# Substitutions in a minibinder against the phage tail tube protein GTA-gp10

The target was the phage tail tube protein GTA-gp10 from Sphingopyxis.

Target sequence: MTNATTPSVKIVDIGGTAHTLKFNFGMARLAEQELGVSLMSAFRENSAAMNTISAVWWAALQANHPMSREAADELIDAAGLEQVTTWLVEGLGQYFGGGKASPEGAPGNAPKTGQTHP

Starting binder: SSSKKWLKSILKVMEEELEQASEGGKEFMTALASAFVSVLVIRRREEAEEEEEEADDEVDRALRDFASAKPDDIEAFLEYLRRLQEALESN

Modelled complex:
Amino acid sequence: MTNATTPSVKIVDIGGTAHTLKFNFGMARLAEQELGVSLMSAFRENSAAMNTISAVWWAALQANHPMSREAADELIDAAGLEQVTTWLVEGLGQYFGGGKASPEGAPGNAPKTGQTHP
Amino acid sequence: SSSKKWLKSILKVMEEELEQASEGGKEFMTALASAFVSVLVIRRREEAEEEEEEADDEVDRALRDFASAKPDDIEAFLEYLRRLQEALESN
Repeated sequence: MTNATTPSVKIVDIGGTAHTLKFNFGMARLAEQELGVSLMSAFRENSAAMNTISAVWWAALQANHPMSREAADELIDAAGLEQVTTWLVEGLGQYFGGGKASPEGAPGNAPKTGQTHP
Repeated sequence: SSSKKWLKSILKVMEEELEQASEGGKEFMTALASAFVSVLVIRRREEAEEEEEEADDEVDRALRDFASAKPDDIEAFLEYLRRLQEALESN
């Protein structure tokens, strides 16, 4: 099992207000804690897909926008379930290695862009 | 039905992510895609009821096949995904 997870940040607009989604280990751990099962199990068990989407969405917001599950669900209503689902697939895909790693895919390809943006 | 456009778009994103996934990431990506398709199935049924239209048998059958496939095999999973995309295009 490769640990090619790559944390990602996605900034989205909901009702004219920017929100930051953060997909990292902390988000995954929060989601699993909220669901009571591993994310793999939750994703494979399709019968609770709405709850799984809700929990992951809530968890992705917590680092920058602490809020209740109910408040996060209201944001789903505002943004639209289809839009939220798309954002989550993109972010989780990047984090769990769904997106291609760096062009080389070799170890040690850390970002070297810190020089221009501290 | 506006959900058809969204279904086509997100299925394309899922296919691209699965094709690019590392070997270690494929299991997670397959599970992720299955969960999100299930959400989209629920939304499509709600929209069909609201519009007083019966869901197309081809699309409904493809969605049911996808949901029941339990992806043991990436090739099988991608085949069900393609069949769903084809059903959506024919409607």

Every structure and binding outcome here was computed rather than measured.

## 1. p.Ile42Ser

For the p.Ile42Ser variant, the predicted strength of binding persisted. Neither isoleucine nor the smaller, polar serine kept a stable target contact from this helix 2 position, which probably explained the tolerance. Binder Arg43 gained contact with target Leu81, but the starting design remained the current lead.

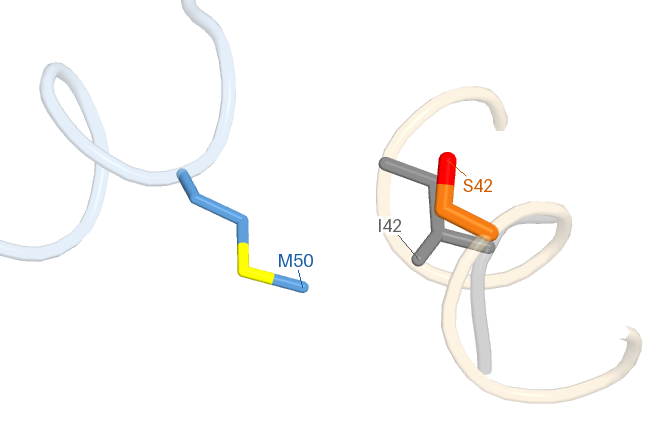
The p.Ile42Ser substitution, with the old side chain in gray, the new one in orange and target Met50 in blue. Throughout, dashed lines are the polar contacts of just the one model drawn; the discussion ignores those that don't recur across predictions.

## 2. p.Ala21Asp and p.Glu27Val

With p.Ala21Asp and p.Glu27Val, the binder was predicted to grip the target worse. Its loop residue Ala21 had grazed target Gly97, and Glu27 in helix 2 had rested against target Met40. The variant could not be placed reliably, so its contacts were unknown and neither substitution could be singled out. Both were dropped.

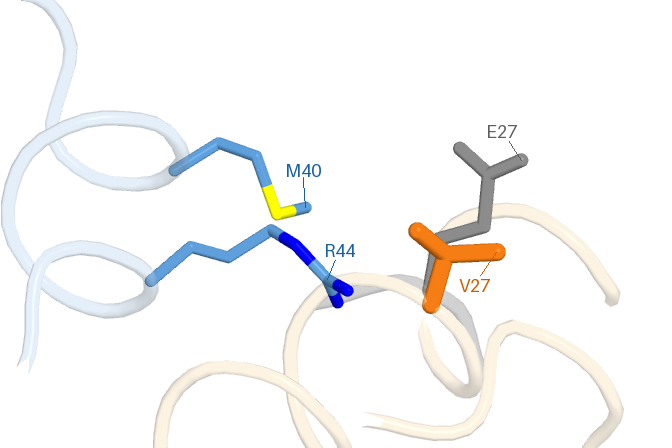
The p.Glu27Val substitution with target Met40 and Arg44.

## 3. p.Gln20Glu

For p.Gln20Glu, modelled binding to the target was steady. In helix 1, glutamine had only brushed target Gly99 and Lys100, whereas glutamate lay against that lysine and formed a salt bridge. The cost of stripping water from the charges may have offset their attraction. The substitution was not kept.

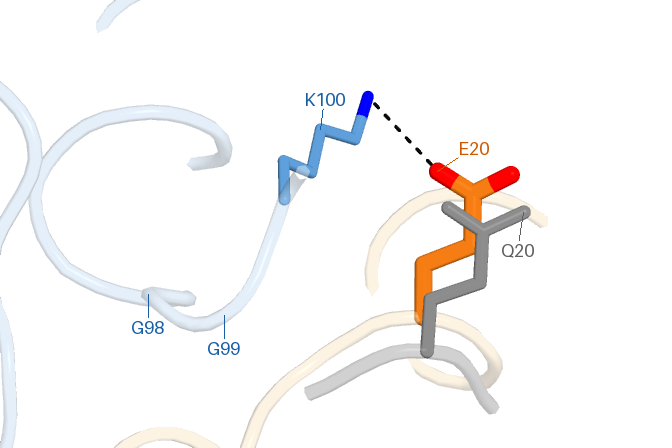
The p.Gln20Glu substitution with target Gly98, Gly99 and Lys100.

## 4. p.Ala35Ser

Taken on its own, p.Ala35Ser appeared to favor binding strongly in the prediction. Both alanine and serine sat against target Phe43 from helix 2, and the added hydroxyl had no evident hydrogen-bond partner on the target. Elsewhere, binder Glu17 and Gln20 gained contacts with target Glu90 and Lys100, respectively, suggesting an indirect benefit through the seating of helix 1. This variant became the current lead.

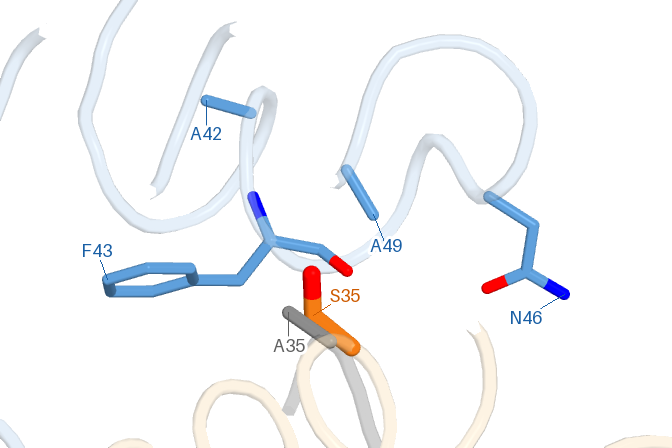
The p.Ala35Ser substitution with target Ala42, Phe43, Asn46 and Ala49.

## 5. p.Lys70Arg

When p.Lys70Arg was evaluated for its effect on binding, the computed call was strongly unfavorable. Both positively charged side chains merely skimmed target Asn46 from a binder loop, offering no local explanation. Farther away, binder Glu17 and Gln20 lost their new contacts, and binder Ser22 lost a hydrogen bond to the backbone of target Gly97. The current lead stood.

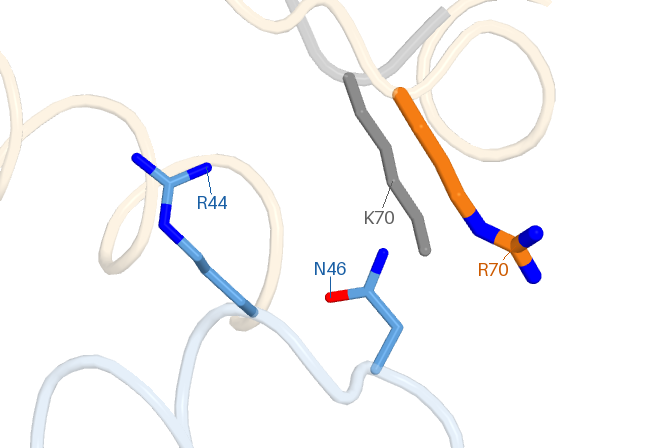
The p.Lys70Arg substitution with target Arg44 and Asn46.

## 6. p.Trp6Leu

The verdict on p.Trp6Leu was greatly reduced predicted binding. Tryptophan in helix 1 had leaned on target Glu82, while leucine met target Thr85 instead. Binder Ile10 and Glu17 also parted from target Thr86 and Glu90, respectively, so the broad indole ring may have helped position the helix. Tryptophan was retained.

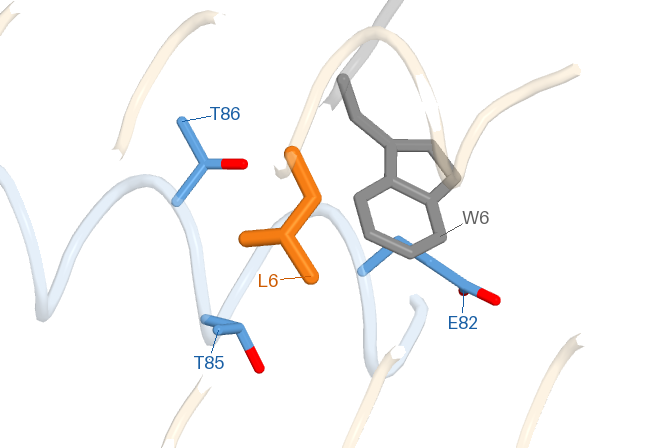
The p.Trp6Leu substitution with target Glu82, Thr85 and Thr86, the old binder overlaid on the new pose.

## 7. p.Phe28Leu

For the p.Phe28Leu variant, the expected strength of binding shrank sharply. Leucine in helix 2 reached the same target residues as phenylalanine: Leu39, Met40, Phe43 and Phe96. However, it probably filled this hydrophobic patch less fully, and it had no ring to offer the aromatic neighbors. Binder Ala21 also lost contact with target Gly97. The variant was set aside.

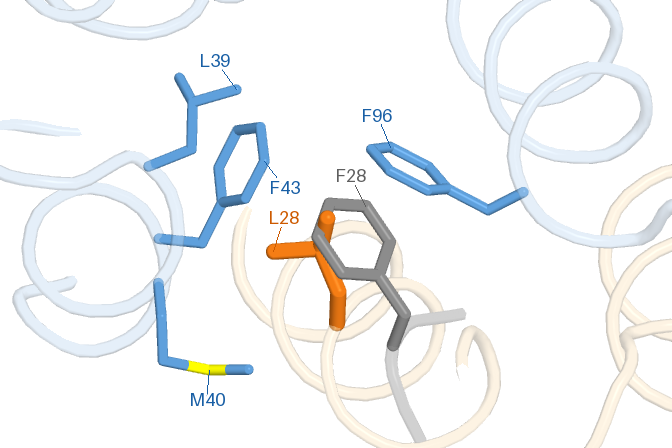
The p.Phe28Leu substitution with target Leu39, Met40, Phe43 and Phe96.

## 8. p.Arg64Met

With p.Arg64Met, the binder was predicted to grip the target better. Neither residue made a lasting target contact from helix 3, so the contacts did not explain the gain. Replacing a charge with a nonpolar side chain may have affected the binder's own fold. The variant, which also carried Ser35, became the current lead.

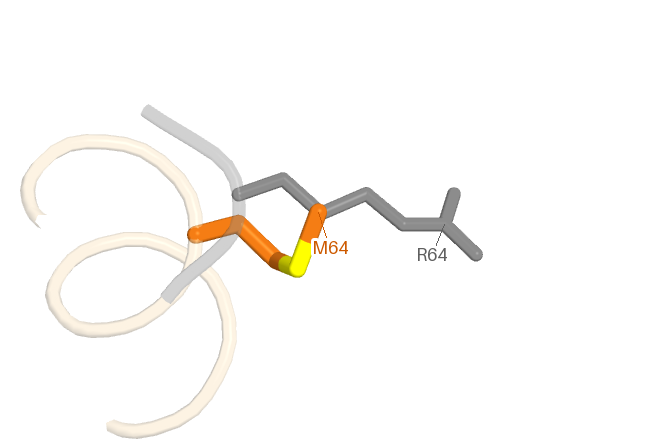
The p.Arg64Met substitution, with no target residue near enough to draw.

## 9. p.Leu40Val

For p.Leu40Val, computed binding to the target was much lower. Leucine in helix 2 had lightly touched target Thr85, and valine held no consistent contact. Binder Trp6 and Ile10 gained interactions, but binder Ser22 lost its backbone hydrogen bond with target Gly97, and binder Glu27 its salt bridge with target Arg44. Valine, shorter and less suited to helices, may have shifted the binder's seating. Leucine stayed.

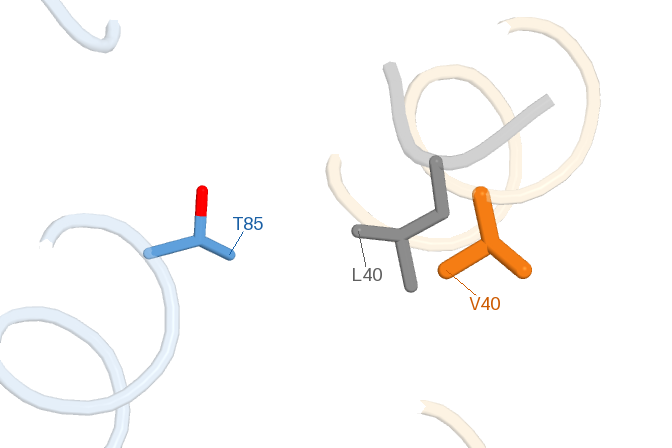
The p.Leu40Val substitution with target Thr85.

## 10. p.Phe36Leu

Taken alone, p.Phe36Leu appeared to disfavor modelled binding heavily. From helix 2, phenylalanine had spanned target Phe43, Ile53, Thr85, Leu88 and Val89, of which leucine kept only Thr85. Binder Val39 also lost target Ile53, and new contacts by binder Ala31 and Ser38 did not compensate. Leucine seemed too small for this largely nonpolar surface and was not adopted.

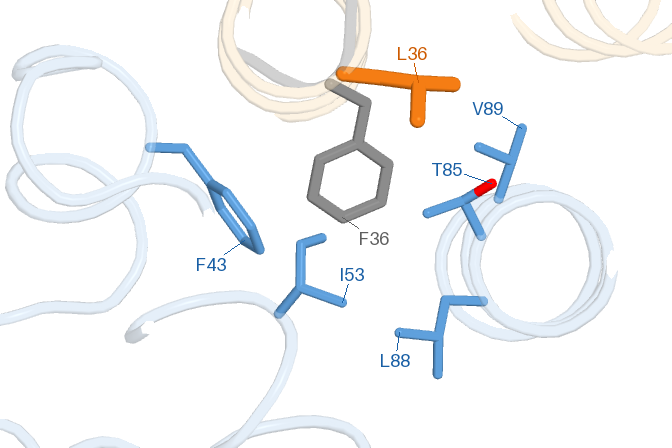
The p.Phe36Leu substitution with target Phe43, Ile53, Thr85, Leu88 and Val89.

## 11. p.Gly24Ala and p.Lys70Arg

The pair p.Gly24Ala and p.Lys70Arg was evaluated for its effect on binding, and the predicted call was favorable. In helix 2, glycine's backbone hydrogen bond to target Asn3 gave way to a faint touch by alanine. In the loop, arginine only grazed target Asn46, where lysine had by now settled. These lighter contacts did not explain the gain.

Alanine generally stabilizes helices better than glycine, and p.Lys70Arg alone had fared badly. Yet that test used an earlier lead, and p.Gly24Ala was never tried alone, so the credit belonged to the pair. Both entered the current lead.

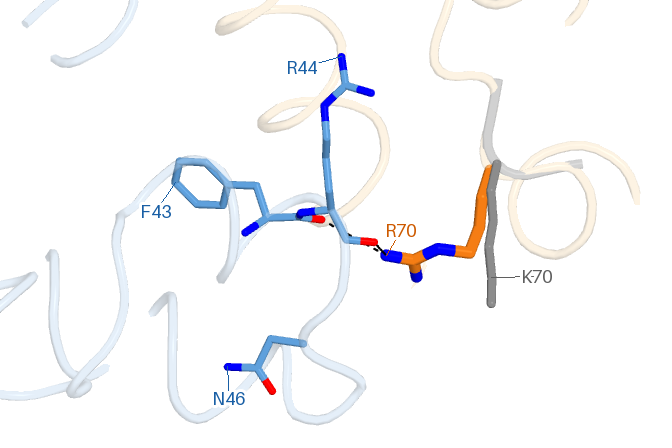
The p.Lys70Arg substitution with target Phe43, Arg44 and Asn46.

## 12. p.Val13Ala

The computed verdict on p.Val13Ala was reduced binding. Valine in helix 1 had nestled against target Thr86, Val89 and Glu90, which alanine's methyl group scarcely reached. Binder Ile10 and Glu17 picked up target Glu82 and Gly93, respectively, but apparently could not make up for the missing bulk. Valine was kept.

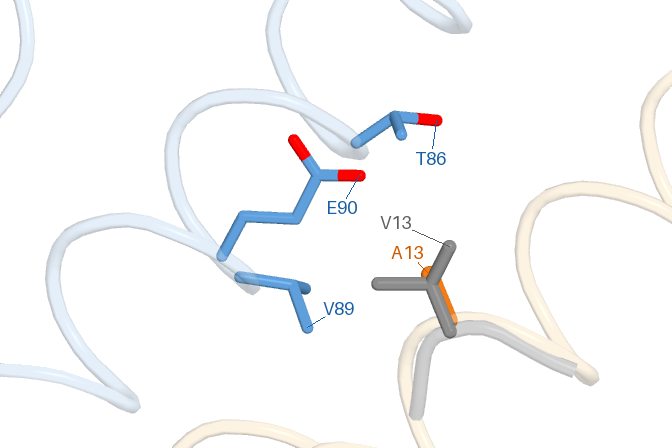
The p.Val13Ala substitution with target Thr86, Val89 and Glu90.

## 13. p.Phe36Ile and p.Arg43Asp

For the variant with p.Phe36Ile and p.Arg43Asp, both in helix 2, predicted binding strength shrank greatly. Isoleucine retained only target Thr85 from the ring's broad footprint. Aspartate lost arginine's packing against target Leu81 and its salt bridge with target Glu82, whose negative charge it might repel. Binder Ala21 and Ser22 also let go of target Gly97, with the serine's backbone bonding to target Phe96 instead. The two substitutions' shares of the loss could not be separated, and both were discarded.

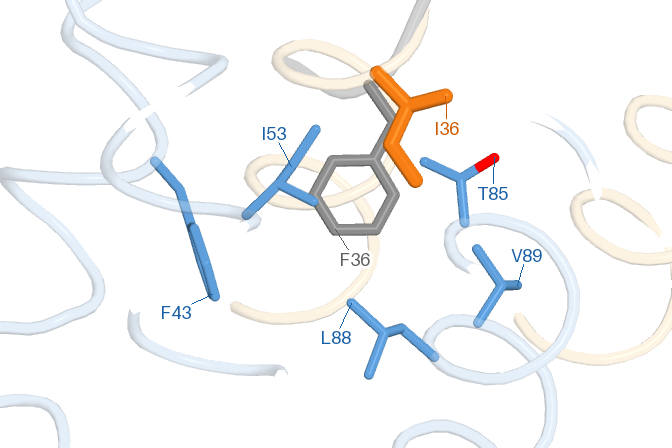
The p.Phe36Ile substitution with target Phe43, Ile53, Thr85, Leu88 and Val89.

## 14. p.Ile10Leu

With p.Ile10Leu, the binder was expected to grip the target far worse. Both isomers met target Thr85 and Thr86 from helix 1, although binder Glu17 lost contact with target Val89. So small a contact change hardly explained the drop, but the position of the side chain's branch may have mattered to the fit. Isoleucine remained.

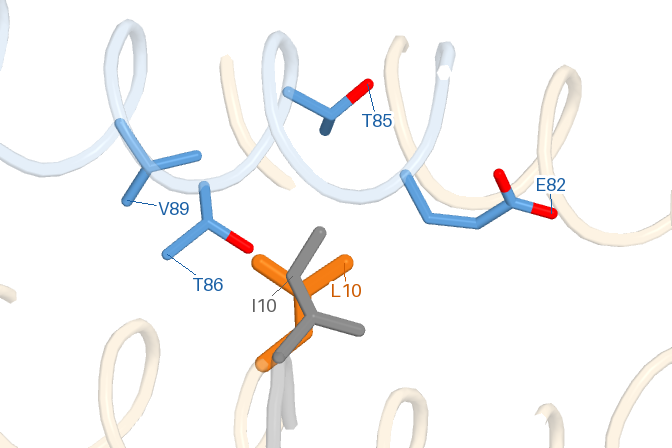
The p.Ile10Leu substitution with target Glu82, Thr85, Thr86 and Val89.

## 15. p.Glu27Pro and p.Phe36Ile

For p.Glu27Pro with p.Phe36Ile, predicted binding was lower. Early in helix 2, proline gave up glutamate's salt bridge with target Arg44 and most of its contact with target Met40. Isoleucine again reached only target Thr85, and binder Arg43 lost its salt bridge with target Glu82. Lost packing and lost charge pairing could both have contributed. Neither substitution was carried forward.

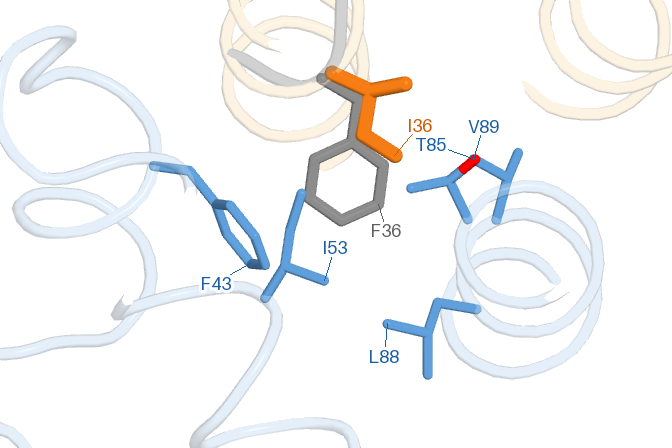
The p.Phe36Ile substitution in this variant, with target Phe43, Ile53, Thr85, Leu88 and Val89.

## 16. p.Val39Leu

On its own, p.Val39Leu appeared to disfavor computed binding strongly. Valine in helix 2 had fitted among target Ala49, Met50, Ile53 and Leu81, while leucine kept only Met50 and Leu81. Binder Phe36 also lost target Phe43, suggesting that the longer side chain wedged the surfaces apart. The current lead was unchanged.

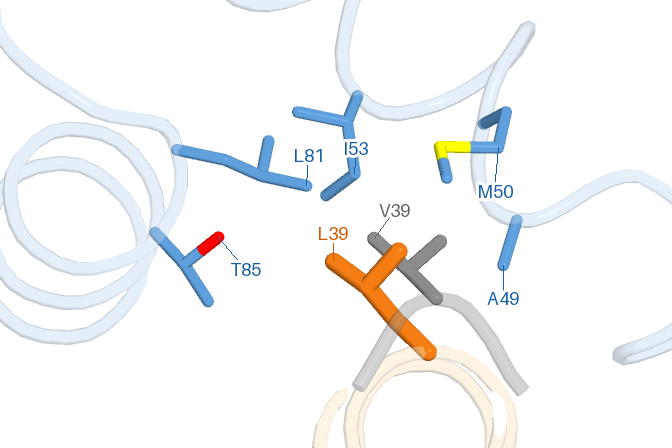
The p.Val39Leu substitution with target Ala49, Met50, Ile53, Leu81 and Thr85.

## The resulting design

The best design was variant 11, carrying p.Gly24Ala, p.Ala35Ser, p.Arg64Met and p.Lys70Arg. It was predicted to bind far better than the starting design, and its interface was modelled with confidence.

Final binder: SSSKKWLKSILKVMEEELEQASEAGKEFMTALASSFVSVLVIRRREEAEEEEEEADDEVDRALMDFASARPDDIEAFLEYLRRLQEALESN

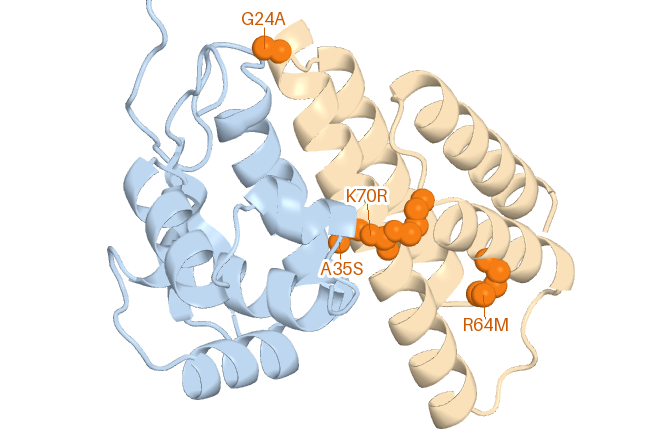
The whole final complex, with the target in pale blue, the binder in pale orange and side chains that differ from the start as orange spheres.

## What this target wanted from a binder

The predictions favored a closely fitted, mostly hydrophobic face on binder helix 2. It had aromatic rings at 28 and 36, both meeting target Phe43, serine rather than alanine at 35, compact valine at 39 and leucine at 40. On binder helix 1, they favored bulky Trp6 and beta-branched Ile10 and Val13 along the target helix bearing Glu82 to Glu90.

Binder Glu27 and Arg43 paired with target Arg44 and Glu82, respectively, and binder Ser22 hydrogen-bonded to target Gly97. These polar links seemed worth keeping, though none was tested alone. Outside the core, the predictions favored binder Met64, and Ala24 together with Arg70.

The changes to avoid were replacing the interface rings with aliphatic side chains, shrinking binder position 13 or 40, enlarging 39 and moving the branch at 10. Even conservative hydrophobic swaps carried large predicted costs against this target.